Reworking a minibinder against elongation factor Ts

The target is elongation factor Ts from Methylacidiphilum infernorum: MANSLSVHLVKELREKTGAAIMDCKKALEVSKGDIDEAEKWLRQQGIAKAKKKSERLTPEGVIASYIHAGDKIGVLVEVNCETDFVARTPTFKELAKEVAIQIAAASPRFLSKEDIPKEVLDEERQKIIESLKGQNKEDLDKVVQEKLEKFIVDSCLLEQPFVKDQSITVRDLICQRIAQIGENIVVRRFVRFQLGEEIEN

The starting binder has 69 residues: MSLEEFRDKVIAEMGKIGAQNPKLRKIYQDLKAEMINYESVNSPESFLFIFAVFLELVKDQKEKEKAAQ

Predicted structure:
Amino acid sequence: MANSLSVHLVKELREKTGAAIMDCKKALEVSKGDIDEAEKWLRQQGIAKAKKKSERLTPEGVIASYIHAGDKIGVLVEVNCETDFVARTPTFKELAKEVAIQIAAASPRFLSKEDIPKEVLDEERQKIIESLKGQNKEDLDKVVQEKLEKFIVDSCLLEQPFVKDQSITVRDLICQRIAQIGENIVVRRFVRFQLGEEIEN
Amino acid sequence: MSLEEFRDKVIAEMGKIGAQNPKLRKIYQDLKAEMINYESVNSPESFLFIFAVFLELVKDQKEKEKAAQ
């Protein structure tokens, strides 16, 4: 049987982080039993693992839905993974639901920073420049860039702070799940309806 | 026996415990998925370690249920 102290520490770290048991075990070994250092190590490894897996094809997944209380906001989101087995797991389905809730709450326009059309970025930059017209600011280019970055963070699902834990982004959440599950995970597309909104196309 | 057969026997033992109630079943399903899908879980030692963690999680859950009485 495994050492009960080592099992207890792994259980504790898993409860804090949601990381896979064998990753928790390795993190504690590297961190000499220090839970806080193990947690930091897991975060760094999750980023590295997600990068390694990011090119894998994701032909499986789920469509998740969310209707907000009051029935005025509805979301559908497609979240992909590599195998049907993972798609049916509670962990994967919970991730897909958390993403749907995020979209309902934070109303992103785009999936990621890279998905913003150049024309949209240029239009937003011009709006910011016009809003600053007549202001005497020491570094106007810096202010424009700061406001443009806020637009990107607010508008892109993956760059948004996660509503349930504002210390991480939605991208960080997905990376953590990729590391935990061991498969690539991609949010492919979403729609958000709000009752009475103007139809854009 | 093969490694896969040993893994499946460990999963079956976890499943017997997981059948006792819905919260134990969730613990079982999560750890079963780790044993099947996670690349680092590929040895008898890793299967037994996960089983040991499973038993501790079950113990904690049963203690929580007693405390809630």

The site centres on a hydrophobic patch formed by the target's Val7, Val10, Ile21 and Met22, flanked by positively charged Lys11 and Arg14. The binder's third helix covers this patch, while its second helix runs past the target's Ile21 toward Phe85. Every structure and binding outcome here is computed by a predictive model rather than measured. Each mutant is built on, and compared with, the best design so far, called the parent sequence.

The first mutant, Val41Phe with Ser46Phe and Val53Phe, is predicted to bind less avidly than the parent sequence. Originally, loop residue Val41 grazes the target's Met22, while in the third helix Ser46 rests on that methionine and Val53 on the target's Val7 and Ile21. Three large rings may overcrowd this surface, but the mutant cannot be placed reliably, and it is dropped.

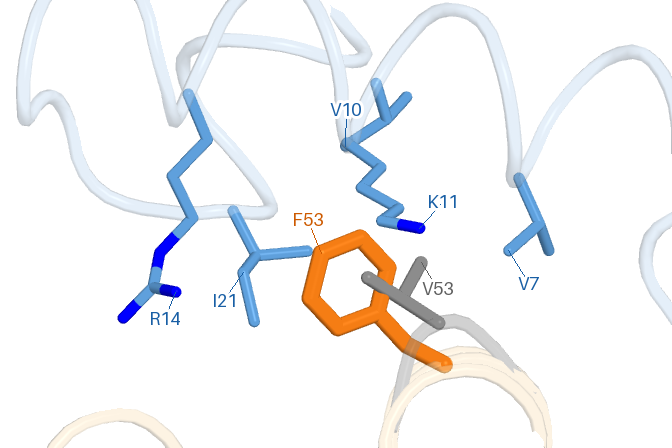
Val53Phe beside the target's Val7 and Ile21, with the old side chain gray, the new one orange and target residues blue. In every panel, a dashed line is a polar contact in that particular model; some don't hold up in repeat predictions, and the text doesn't count them.

Consider Ile50Tyr with Ala52Lys, which in the model tends to leave binding alone. Both sit in the third helix. Tyr50 keeps isoleucine's contacts with the target's Ile21 and Met22 and adds a hydrogen bond to the Met22 backbone. Lys52 hydrogen-bonds to the target's Asn3, where alanine only brushed nearby residues. However, the binder shifts and its Asp60 stops packing against the target's Lys11, perhaps offsetting the gains. The parent sequence stays.

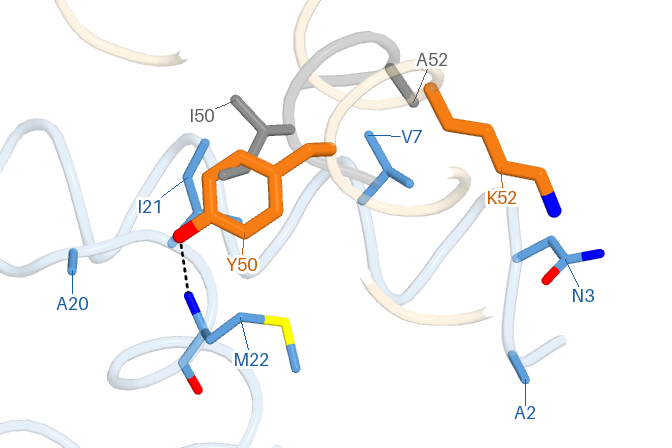
Ile50Tyr and Ala52Lys with the target's Asn3, Val7, Ile21 and Met22.

Where Tyr38Phe and Leu57Gln are made, predicted affinity slips. In the parent sequence, loop residue Tyr38 lies against the target's Ala20 and Gln180, and third-helix Leu57 against its Lys11. The replacements remove a hydroxyl and make a greasy side chain polar. With no dependable pose, neither can be singled out, and neither is kept.

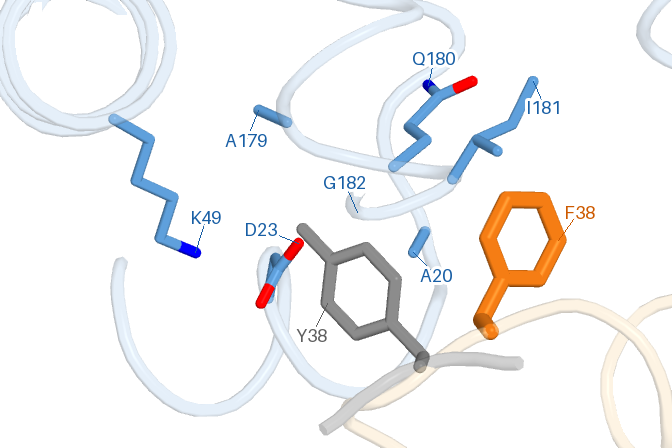
Tyr38Phe near the target's Ala20 and Gln180.

Relative to the parent sequence, Glu34Lys with Phe49Trp makes the modelled interaction far weaker. Glu34, in the second helix, forms a salt bridge with the target's Arg14 and a hydrogen bond to its Ile21 backbone. Phe49, in the third, nestles among the target's Val7, Val10, Ile21 and Lys25. Lysine probably repels the arginine, though the larger ring could also contribute. The mutant has no trustworthy pose and is discarded.

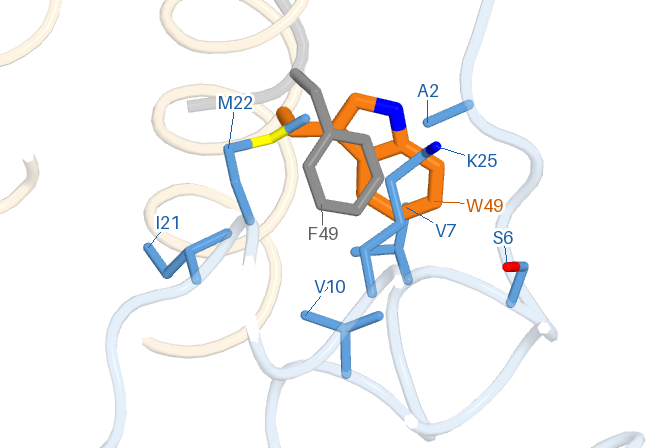
Phe49Trp among the target's Val7, Val10, Ile21 and Lys25.

With Glu34Trp, Tyr38Phe and Val53Tyr in place, the binder is predicted to fall far short of the parent sequence. Again the acid facing the target's Arg14 is gone, and a bulky ring replaces the compact valine on its Val7 and Ile21. Either could be costly, but the new placement is too uncertain to interpret. The starting design remains the parent sequence.

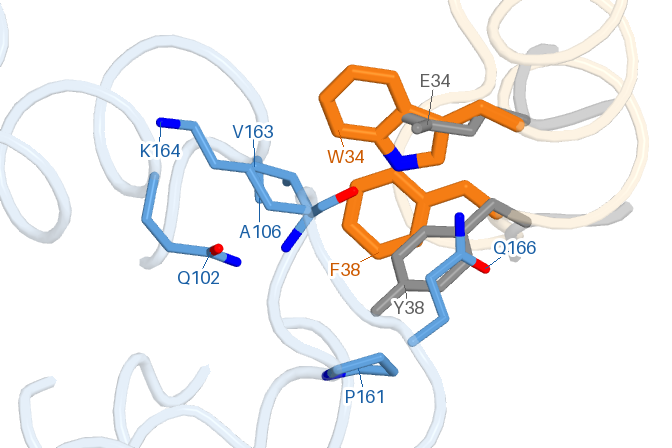
Tyr38Phe and Glu34Trp near the target's Gln102, Pro161 and Val163, with the old binder overlaid on the new pose.

Given Lys32Glu, Ile50Tyr and Lys62Glu, affinity is expected to increase. Tyr50 covers the target's Ile21 and Met22, as isoleucine did. Positions 32 and 62, in the second and third helices, make no consistent target contact before or after. The contacts therefore leave the gain unexplained, although a more negative binder may suit a site bordered by lysines and arginine. All three replacements enter the parent sequence.

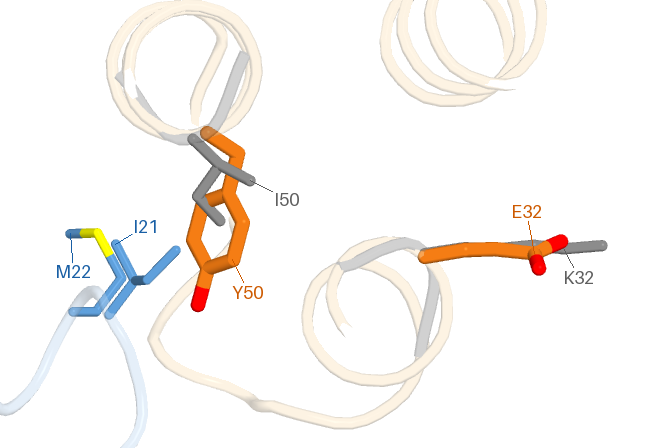
Ile50Tyr and Lys32Glu with the target's Ile21 and Met22, the old binder overlaid on the new pose.

The mutant carrying Tyr50Met, Leu57Trp and Asp60Trp is predicted to bind less avidly than this new parent sequence. Along the third helix, Trp57 reaches beyond the target's Lys11 to Arg14, Glu15 and Ile21. But Met50 loses touch with the target's Met22, and Trp60 cannot keep aspartate's salt bridge to Lys11. The extra packing apparently fails to cover these losses, and the mutant is set aside.

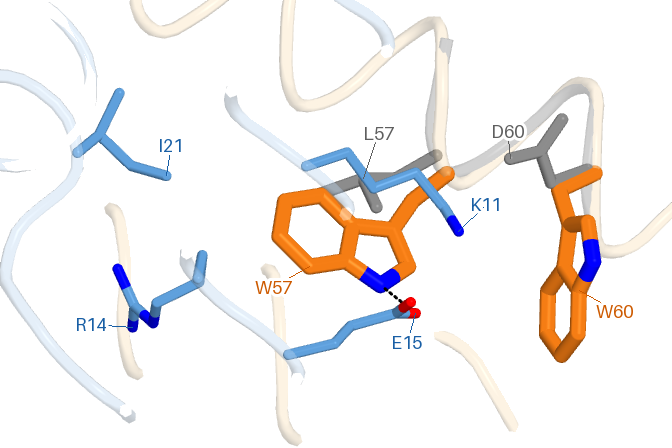
Leu57Trp and Asp60Trp by the target's Lys11, Arg14 and Glu15, with the old binder superimposed.

Next consider Glu39Asp, Tyr50Ile and Ala52Lys, which together worsen computed binding. Loop residue Asp39 gains a salt bridge to the target's Arg56, Ile50 still meets its Ile21 and Met22, and Lys52 touches its Val7 as alanine did. These contacts offer no clear cause, though tyrosine's broader surface may be missed. Nothing is carried forward.

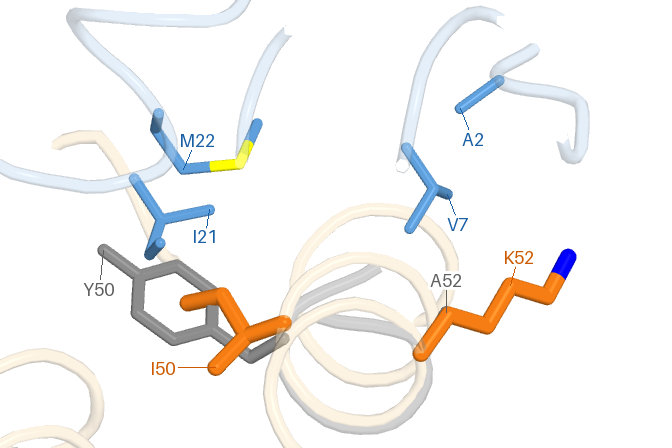
Tyr50Ile and Ala52Lys by the target's Val7, Ile21 and Met22, with the old binder superimposed.

Where Ser40Phe, Phe49Tyr and Glu56Val are introduced, modelled affinity drops. Loop position 40 only skims the target either way. Tyr49 loses contact with the target's Val10, perhaps because a hydroxyl fits poorly in that greasy spot. In the third helix, Val56 keeps the target's Val7 but trades Lys11 for His8, removing an acid from beside a positive charge. The parent sequence is unchanged.

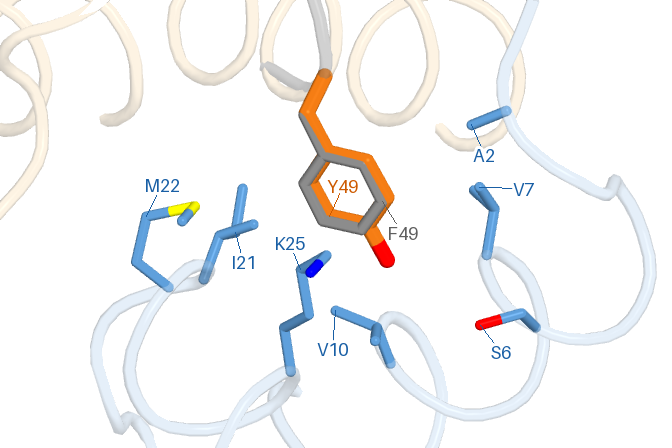
Phe49Tyr among the target's Val7, Val10 and Ile21, with the old binder superimposed.

Compared with the parent sequence, Val41Phe, Tyr50Leu and Val53Glu make the predicted interaction much weaker. They enlarge one side chain near the target's Met22, shrink another, and put a charge where valine met its Val7 and Ile21. Burying that charge is a plausible penalty, but no reliable pose emerges to support the idea. The mutant is dropped.

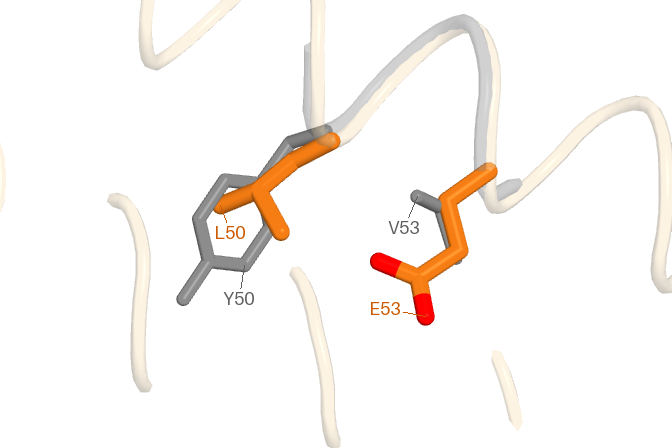
Val53Glu and Tyr50Leu, with the old binder superimposed and no target residue near enough to draw.

With Leu24Ser, Lys26Glu and Phe51Lys in place, the binder is expected to outperform the parent sequence. In the second helix, Glu26 now leans on the target's Pro90, where lysine had no lasting contact. Position 24 in that helix and position 51 in the third stay off the interface. Elsewhere, Val53 picks up the target's Lys11 and Leu57 its Glu15, suggesting a subtle reseating. All three replacements are kept.

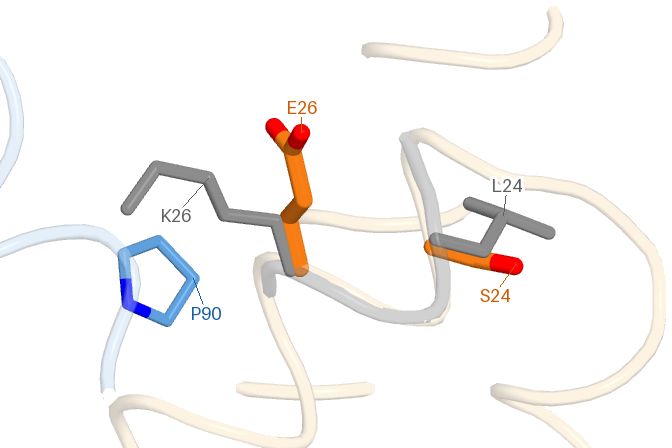
Lys26Glu and Leu24Ser with the target's Pro90, the old binder overlaid on the new pose.

In the event of Leu31Gln, Tyr38Asp and Phe49Trp, affinity is predicted to decrease. Second-helix Gln31 exchanges leucine's packing against the target's Ile21 for a hydrogen bond to Arg14. Asp38 gives up most of tyrosine's contacts. Trp49 reaches the target's Ser6 and Met22 but leaves Ile21, and the binder's Val53 comes away from the target's Val7. Poorer coverage of the hydrophobic patch may be responsible, and the parent sequence stands.

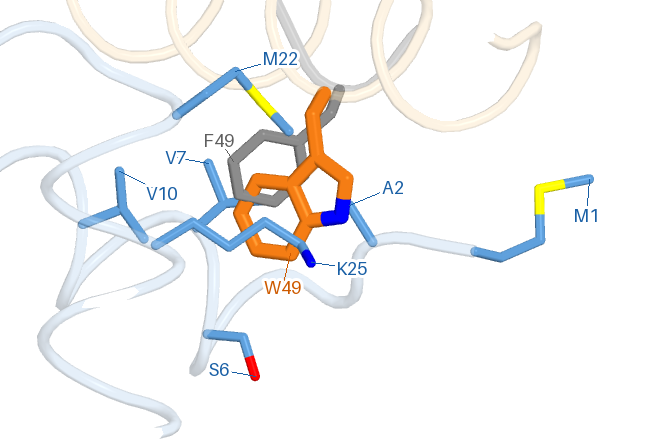
Phe49Trp with the target's Ser6, Val7, Val10 and Met22.

The mutant combining Ala33Val and Tyr38Gly is predicted to bind more avidly than the parent sequence. In the second helix, alanine touched only the target's Phe85, whereas branched Val33 also reaches Thr89 and Ile181. Gly38 surrenders tyrosine's packing and its hydrogen bond to the target's Ala179 backbone, while the binder's Asn37 gains one to the Ile181 backbone. Valine may fill a gap, and glycine may let the loop relax. Both are carried forward.

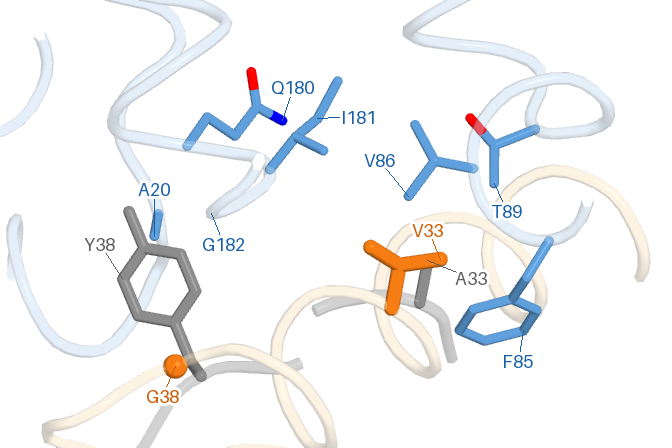
Tyr38Gly and Ala33Val with the target's Phe85, Thr89 and Ile181.

Now consider Ser40Arg, Val41Tyr and Ser46Val, which tend to worsen modelled binding. Positions 41 and 46 still touch the target's Met22, and Tyr41 adds a hydrogen bond to its Asp23. But Arg40, replacing a serine that hardly met the target, brings positive charge near the target's Lys49 and Lys53. The binder's Val53 also loses the target's Val7. Repulsion and disturbed packing may outweigh the new bond, and the mutant is not kept.

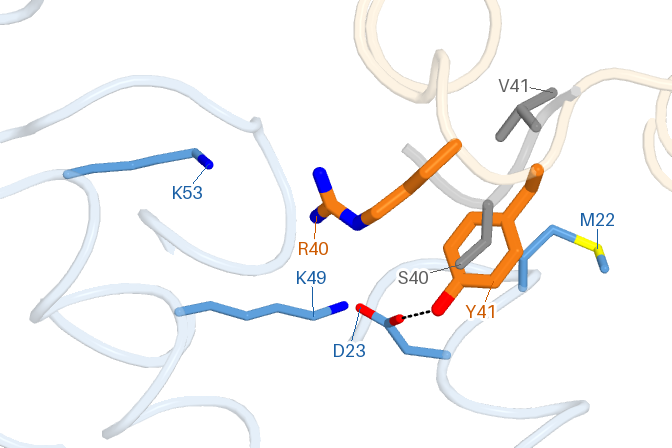
Val41Tyr and Ser40Arg with the target's Met22, Asp23, Lys49 and Lys53.

Where Glu34Met and Ser40Phe are made, predicted affinity falls steeply. Ser40 is peripheral, but Glu34 ties together the target's Arg14, Gln180 and Ile21 backbone through polar bonds that methionine cannot reproduce. Their loss is the likelier cause, although the replacements come as a pair and the mutant has no convincing pose. The parent sequence is retained.

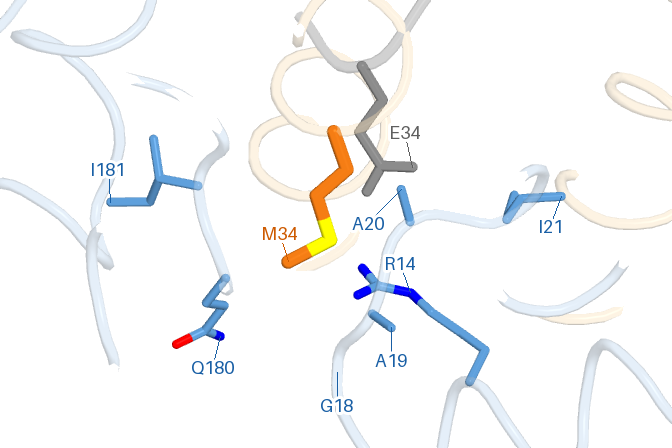
Glu34Met with the target's Arg14, Ala20, Ile21 and Gln180.

The best design carries Leu24Ser, Lys26Glu, Lys32Glu, Ala33Val, Tyr38Gly, Ile50Tyr, Phe51Lys and Lys62Glu. Its interface is confidently modelled, and it is predicted to bind far better than the starting binder.

Its sequence is: MSLEEFRDKVIAEMGKIGAQNPKSREIYQDLEVEMINGESVNSPESFLFYKAVFLELVKDQEEKEKAAQ

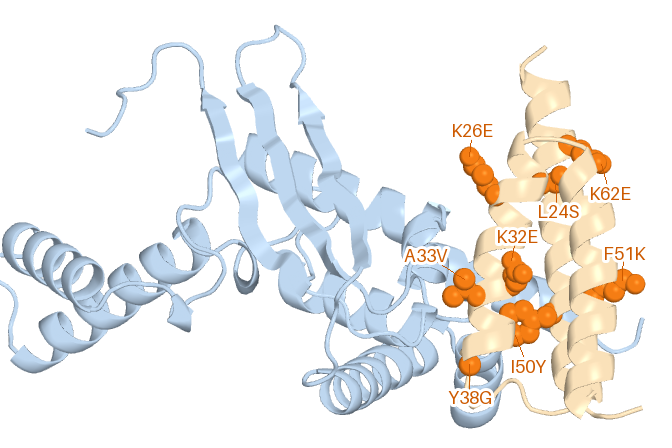
The final complex, with the target pale blue, the binder pale orange and the replaced side chains as orange spheres.

The predictions favor a binder that covers the target's Val7, Val10, Ile21 and Met22 with well-fitted hydrophobic side chains: leucine at 31, phenylalanine at 49, tyrosine at 50 and compact valine at 53. Beside these, they favor glutamate at 34 facing the target's Arg14, since every mutant lacking it fares far worse. Acids at 56 and 60, with leucine at 57, suit the target's Lys11. The second helix extends the interface, with Glu26 and Asp30 at the target's Pro90, Val33 against its Phe85 and Ile181, and Asn37 bonding to its backbone. Position 38 can do without a side chain, at least alongside Val33.

The predictions discourage bulk or charge at 53, larger rings at 49 and positive charge at 40. Because the replacements all come in groups, each of these preferences is an inference. Added contacts alone are a poor guide, as several mutants gain them while losing central packing or a salt bridge, and are predicted to bind less well.